The starting design was a nanobody (VHH) directed at an Smr domain-containing protein from the Bacteroidota/Chlorobiota group. It lay against a patch of helix, strand and loop, using CDR2, CDR3, a little of CDR1 and one face of its framework.

Target sequence: MLRRPTLTDDGRAVTLDLHGARIAEAEHLARRAAQEASGAGRSTLRIVHGASTTDWDGGNRTVKTALLDLLDSGALDAWVASEHLTEGAMLLGLSASGAPDRRRLTIGDL

Starting nanobody: DVQLVESGGGLVQPGGSLRLSCAASGFTSSIAQMGWFRQAPGKEREFIGAILLRSGLTYYEVSEKGRFTISRDNSKNTLYLQMNSLRPEDTAVYYCAAKDYYYDGSFKTYWGQGTLVTVSS

Predicted complex (target, then binder):
């Protein structure tokens, strides 16, 4: 079974698991998840990208490196107020944008 | 061209601390990250951690568990690695690295020459 990205939403926190994503897909999903979770009034977005050190030895980026670059560039600043980085994931505190939406987000919304 | 020169290595007793420095020159605005690696005798080179140059955010290999801290001095273009609670297994040559991105998303990594850290009683 091919692993594909997933999203779960408990009404307060969103988790985006990027296992199986290619880099361009991961960048797209991360941006869309930040936008949609912020717009739905969620407090946090957790993006799971895995830990990889091989992104320094070759000429190719990994999902982890691409997401760190995306965050560092300021591309998510409209929706993200704070960041906590760990080995395999980033926890993003989202900017408030209104009352929480009762409808749970799904991966199909991205 | 980017040049990286490490310093601060040496002999230290177990439980001790050491701060390594990496002097960087020839940087362009396309250098996005700097990091620290180490290589113990007979082992593959191991990632320690990195800093994102624009934001200042850091991330680390989980095995370091808070003993090592990366920082930089923007005014001197210098990267630091603070190592605390050193153990004999931390004995290695320590390398500074910088990642330079091209517009197409590919990258080139620049490496320093390394500085030897020996932890021995």
């Amino acid at each position: 079974m091919l692993r594909r990205p997933t999203l779960t939403d408990d009404g307060r926190a969103v988790t985006l698991d990027l296992h199986g994503a290619r880099i361009a897909e991961a960048e797209h999903l991360a941006r869309r998840a930040a936008q949609e979770a912020s717009g739905a009034g969620r407090s946090t977005l957790r993006i799971v990208h895995g830990a990889s050190t091989t992104d320094w030895d070759g000429g190719n980026r990994t999902v982890k490196t691409a997401l760190l670059d995306l965050l560092d560039s300021g591309a998510l600043d409209a929706w993200v107020a704070s960041e906590h980085l760990t080995e395999g994931a980033m926890l993003l505190g989202l900017s408030a944008s209104g009352a929480p939406d009762r409808r749970r987000l799904t991966i199909g919304d991205l | 061209d980017v040049q990286l020169v490490e310093s601060g290595g040496g002999l230290v007793q177990p439980g001790g601390s050491l701060r390594l420095s990496c002097a960087a020159s020839g940087f362009t605005s396309s250098i996005a990250q700097m990091g620290w690696f180490r290589q113990a005798p007979g082992k593959e080179r191991e990632f320690i951690g990195a800093i994102l140059l624009r934001s200042g955010l850091t991330y680390y290999e989980v095995s370091e568990k808070g003993r090592f801290t990366i920082s930089r001095d923007n005014s001197k273009n210098t990267l630091y690695l603070q190592m605390n609670s050193l153990r004999p297994e931390d004995t290695a040559v320590y390398y500074c690295a910088a990642k330079d991105y091209y517009y197409d998303g590919s990258f080139k990594t620049y490496w320093g020459q390394g500085t030897l850290v020996t932890v021995s009683s």

Every structure and binding outcome described here was computed, and none was measured. Residues are numbered sequentially along each chain, without an antibody numbering scheme.

Target Trp56 sat among binder Gln33, Phe37, Phe47, Ala50, Ala97, Lys99, Phe107 and Thr109. In CDR2, binder Leu52, Leu57 and Tyr59 covered a surface that included target Lys64, Leu68, Leu71 and Leu85, while binder Arg54 and Ser55 met target Asp72. In CDR3, binder Phe107 also ran along the target loop from Gly58 to Arg61. Each variant was compared with its parent, the best design at that point.

## Variant 1: CDR2 positions 54 and 59

Arg54His + Tyr59Asp lowered predicted affinity. In the parent, binder Arg54 rested against target Asp72 and Ser73, and binder Tyr59 against target Lys64 and Leu68. The variant could not be placed reliably, so its contacts were unknown. Replacing a ring with a carboxylate beside a leucine was plausibly costly, but the two edits were not separated.

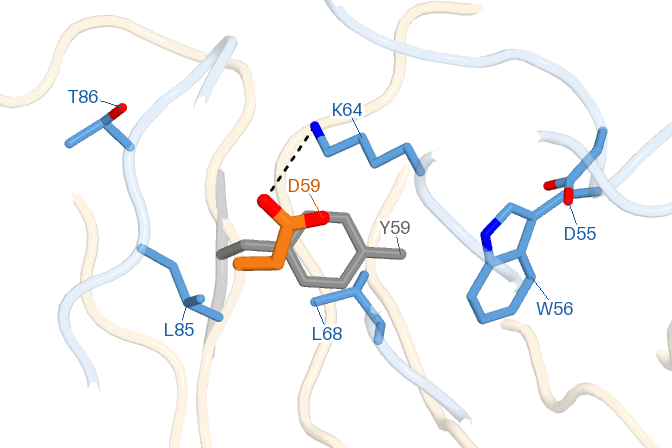
Binder Tyr59Asp near target Lys64, Leu68 and Leu85, with the old side chain in gray, the new one in orange and target residues in blue. Each close-up shows one of several predicted models, with close polar atoms joined by dashes; the discussion ignores those that don't recur across predictions.

## Variant 2: CDR2 positions 58 and 59

Thr58Trp + Tyr59Ala was far inferior by the score. Binder Thr58 had only grazed target Leu85, and no dependable arrangement emerged for the variant. Losing the ring that covered target Lys64 and Leu68 could account for the drop, as could adding a bulky tryptophan next door.

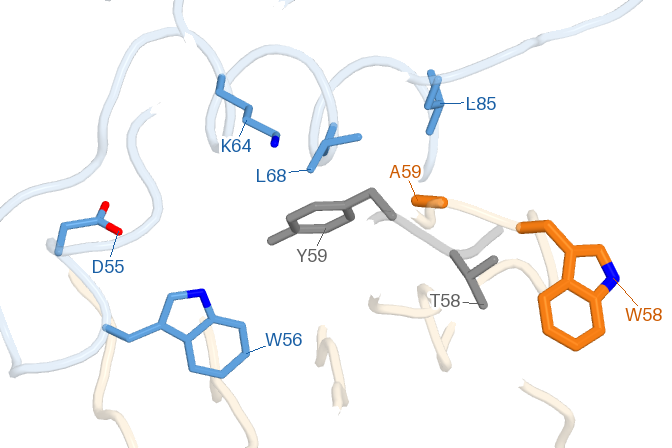
Binder Thr58Trp + Tyr59Ala with target Lys64, Leu68 and Leu85.

## Variant 3: CDR3 positions 99 and 100

Lys99Met + Asp100Ile was expected to be a stronger binder and became the parent. Binder Lys99 had touched target Trp56 and hydrogen-bonded to the backbone of target Asp55. Methionine gave up that bond, kept the tryptophan contact and reached target Thr65. Binder position 100 made no consistent contact before or after, while binder Leu52 gained one with target Leu85. An uncharged, flexible chain may suit the surroundings of the tryptophan better than lysine, although neither edit could be credited alone.

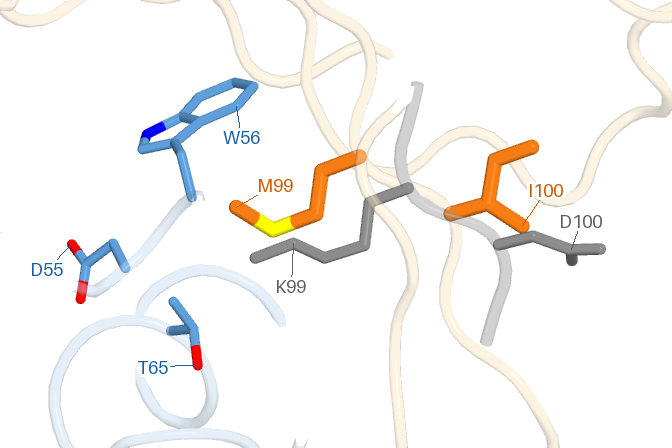
Binder Lys99Met + Asp100Ile with target Asp55, Trp56 and Thr65.

## Variant 4: CDR1 positions 32 and 35

With Ala32Tyr + Gly35Phe, predicted affinity was much lower. Binder Ala32 had been in marginal contact with target Asp72, and binder Gly35 with target Trp56. The new complex was too uncertain to interpret. Two aromatic rings in place of very small residues may have crowded the interface or disturbed the nanobody's own packing.

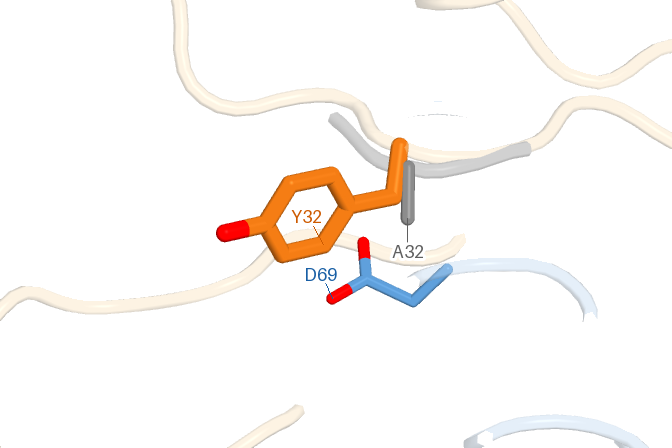
Binder Ala32Tyr with target Asp69, overlaid on the parent's pose.

## Variant 5: histidine at position 57

Leu57His was inferior by the score. Binder Leu57 had lain against target Leu71, Glu83 and Leu85. Histidine stayed against target Glu83 and hydrogen-bonded to both it and target Asp77, but left the two leucines. Binder Ser55 gained packing against target Asp72, while binder Leu52 lost target Leu85. The new polar bonds apparently did not repay the lost hydrophobic contact.

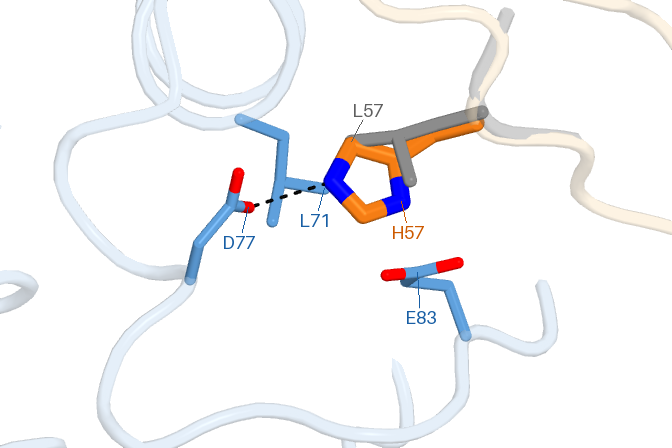
Binder Leu57His with target Leu71, Asp77 and Glu83, the parent overlaid on the variant's pose.

## Variant 6: aspartate at position 57

Leu57Asp was expected to be a much weaker binder. No trustworthy pose was obtained, but the parent's contacts suggested a reason. A short, charged side chain would cover target Leu71 and Leu85 poorly and would bring a like charge toward target Glu83.

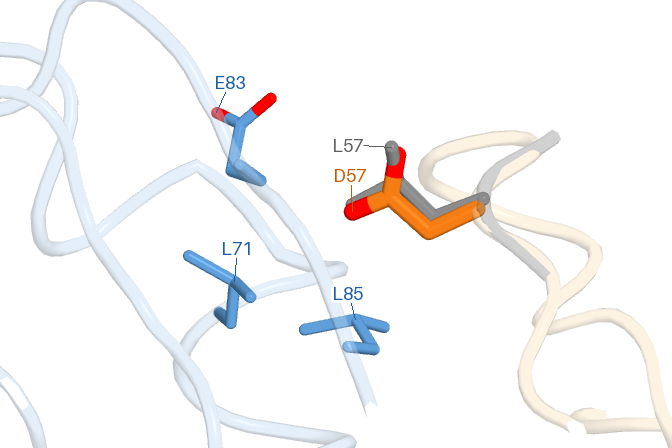
Binder Leu57Asp with target Leu71, Glu83 and Leu85, overlaid on the parent's pose.

## Variant 7: leucine at position 59

Tyr59Leu sharply lowered predicted affinity. In this parent, binder Tyr59 spanned target Lys64, Leu68, Leu85 and Thr86, whereas the variant had no well-defined placement. This single edit suggested that hydrophobicity alone was insufficient, and that the ring's reach and flat face helped bridge helix and strand.

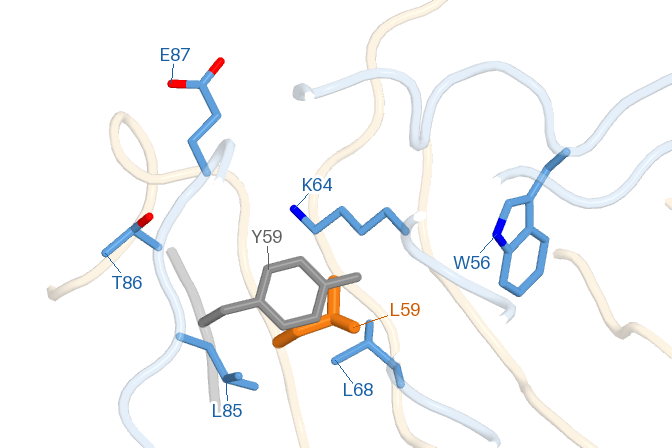
Binder Tyr59Leu with target Lys64, Leu68, Leu85 and Thr86.

## Variant 8: tryptophan at position 57

Leu57Trp proved far inferior by the score. The leucine's contacts with target Leu71, Glu83 and Leu85 gave way to an uncertain complex. Tryptophan is hydrophobic but was probably too large. Together with the histidine and aspartate results, this pointed to a site that selected for both moderate size and nonpolar character.

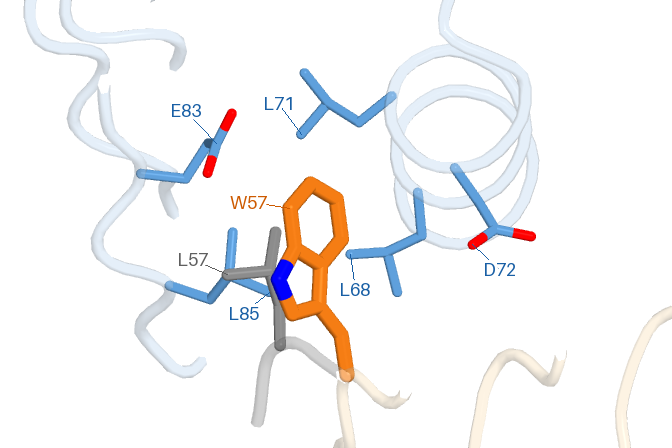
Binder Leu57Trp with target Leu68, Leu71, Glu83 and Leu85.

## Variant 9: aspartate at position 105

For Gly105Asp, predicted affinity was lower. Binder Gly105 had only brushed target Arg61, and the aspartate formed a salt bridge with it. Elsewhere, binder Leu52 lost its contact with target Leu85. The ion pair may have been worth too little to offset that loss or the reduced flexibility of the loop.

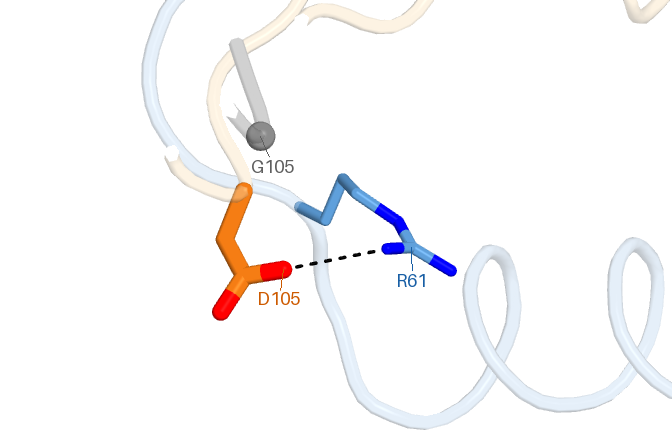
Binder Gly105Asp with target Arg61.

## Variant 10: tryptophan at position 33

Gln33Trp gave what was expected to be a far weaker binder. Binder Gln33 had bordered target Trp56, and the variant could not be positioned with confidence. A second indole ring may have taken up space that the target's tryptophan needed.

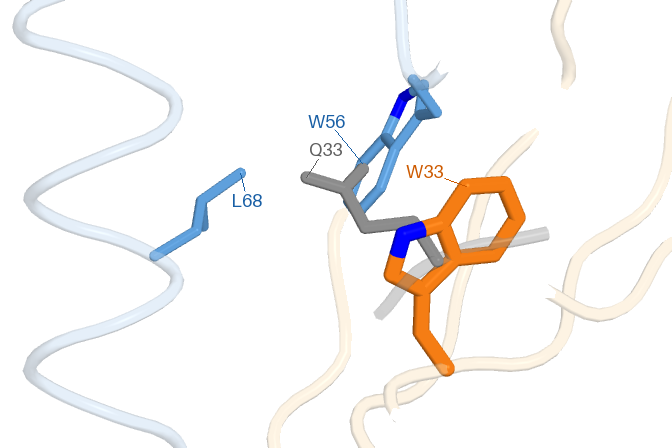
Binder Gln33Trp with target Trp56 and Leu68.

## Variant 11: serine at position 50

Ala50Ser made predicted affinity much lower. The methyl group of binder Ala50 had sat against target Trp56, and no reliable contacts could be assigned to the serine. Serine adds only a hydroxyl, so a likely explanation was the cost of burying a polar group in a snug, nonpolar pocket.

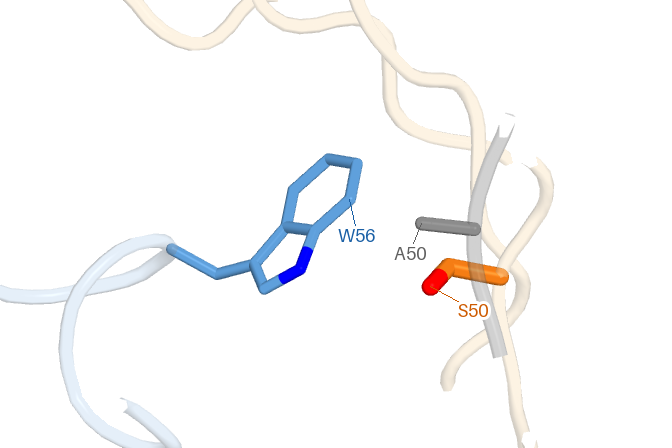
Binder Ala50Ser with target Trp56.

## Variant 12: tyrosine at position 107

Phe107Tyr was superior by the score and was carried forward alongside Lys99Met + Asp100Ile. Like the phenylalanine, binder Tyr107 lay along target Asp55, Gly58, Gly59, Asn60 and Arg61, with a backbone-to-backbone hydrogen bond to target Gly59. It also added a hydrogen bond to the backbone of target Asp55. The benefit plausibly came from gaining a polar interaction while preserving the ring's packing.

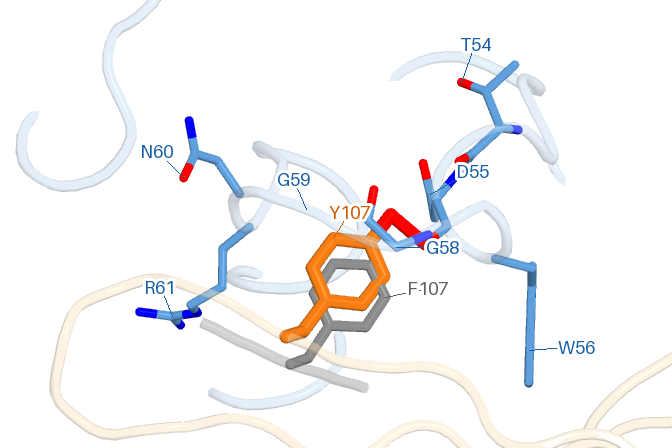
Binder Phe107Tyr with target Asp55, Gly58, Gly59, Asn60 and Arg61.

## Variant 13: valine at position 59

Tyr59Val was expected to be a much weaker binder than the new parent. Binder Tyr59 by then touched target Lys64, Leu68, Leu85, Thr86 and Glu87. The variant's pose was unresolved, but a short, branched valine seemed unlikely to span that surface.

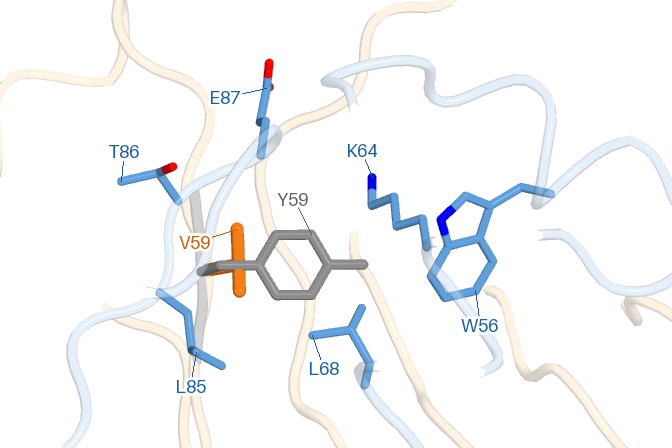
Binder Tyr59Val with target Lys64, Leu68, Leu85 and Glu87, overlaid on the parent's pose.

## Variant 14: glycine at position 53

With Leu53Gly, predicted affinity was higher, and the edit was kept in the parent. Binder position 53 made only glancing contact with target Asp72 before and after, so the contacts did not explain the gain. Glycine may have let CDR2 adopt a more comfortable backbone shape.

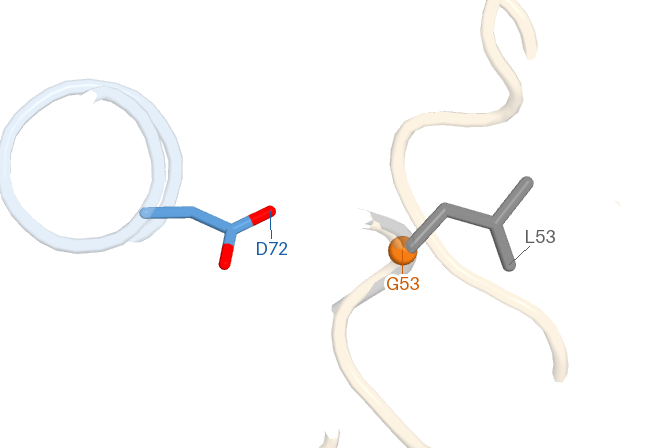
Binder Leu53Gly with target Asp72.

## Variant 15: valine at position 59 with Gly53

Tyr59Val, repeated on the parent carrying Leu53Gly, was again far inferior by the score. The tyrosine had covered the same target residues as before, and the valine variant again lacked a credible pose. The glycine nearby in CDR2 had evidently not made the ring dispensable.

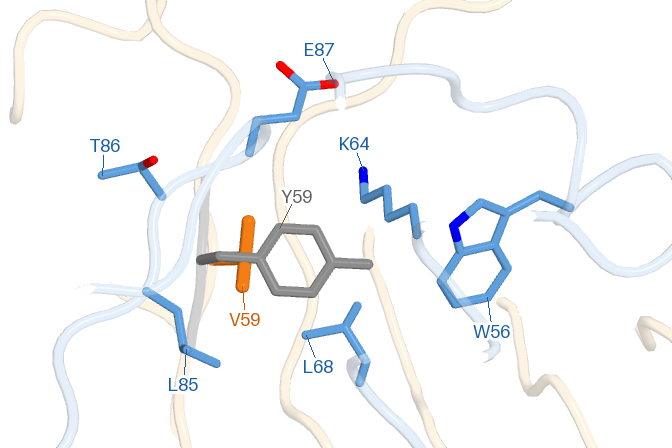
Binder Tyr59Val with target Lys64, Leu68, Thr86 and Glu87, overlaid on the parent's pose.

## Variant 16: positions 59 and 107

Tyr59Arg + Tyr107Asn greatly lowered predicted affinity. Binder Arg59 touched target Thr54 instead of the surface the tyrosine had covered. Binder Tyr107 had packed against target Arg61 and, in this parent, hydrogen-bonded to target Gly59 and Asp69, whereas the asparagine scarcely reached that arginine. Binder Leu52 lost target Leu85, and binder Glu61 was no longer near the like charge of target Glu87. Any relief of that repulsion was apparently outweighed by the lost contacts, though each edit's share was unknown.

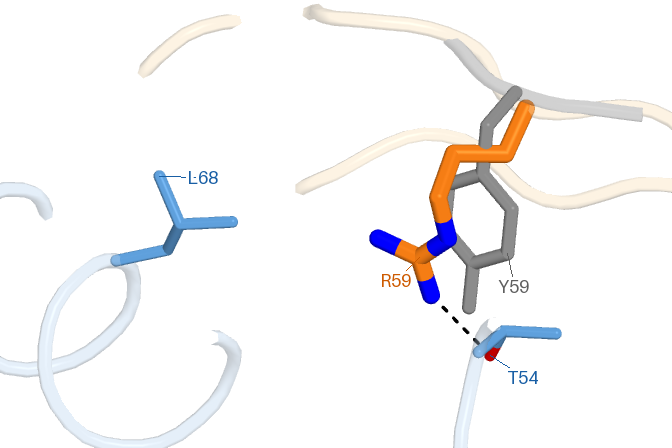
Binder Tyr59Arg with target Thr54 and Leu68, the parent overlaid on the variant's pose.

## The resulting design and the target's preferences

The best design was variant 14, which carried Leu53Gly + Lys99Met + Asp100Ile + Phe107Tyr. It was expected to be a far stronger binder than the starting nanobody, and its interface was predicted with confidence.

Final nanobody: DVQLVESGGGLVQPGGSLRLSCAASGFTSSIAQMGWFRQAPGKEREFIGAILGRSGLTYYEVSEKGRFTISRDNSKNTLYLQMNSLRPEDTAVYYCAAMIYYYDGSYKTYWGQGTLVTVSS

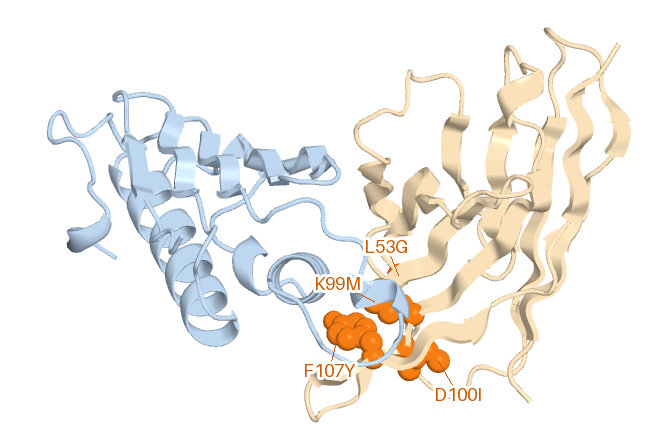
The whole final complex, with the target in pale blue, the binder in pale orange and side chains that differ from the start as orange spheres.

The predictions favored a close-fitting, largely nonpolar pocket for target Trp56, formed by binder Gln33, Phe37, Phe47, Ala50, Ala97, Met99 and Thr109. The evidence for binder Met99 came only in combination with Ile100.

Across the neighboring helix and strand, they favored tyrosine at binder position 59 and leucine at 57, and every variant that replaced either fared worse. Binder Leu52 added cover over target Leu68 and Leu85, while binder Arg54 and Ser55 hydrogen-bonded to target Asp72. Glycine was preferred to leucine at binder position 53. Along the target loop, binder position 107 did best with tyrosine, a ring that could also form a hydrogen bond.

The predictions argued against bulk at binder position 33, a hydroxyl at 50, polar or oversized residues at 57, loss of the ring at 59, and paired aromatics at 32 and 35. New hydrogen bonds or salt bridges did not raise predicted affinity in the variants that also lost hydrophobic contact with target Leu85.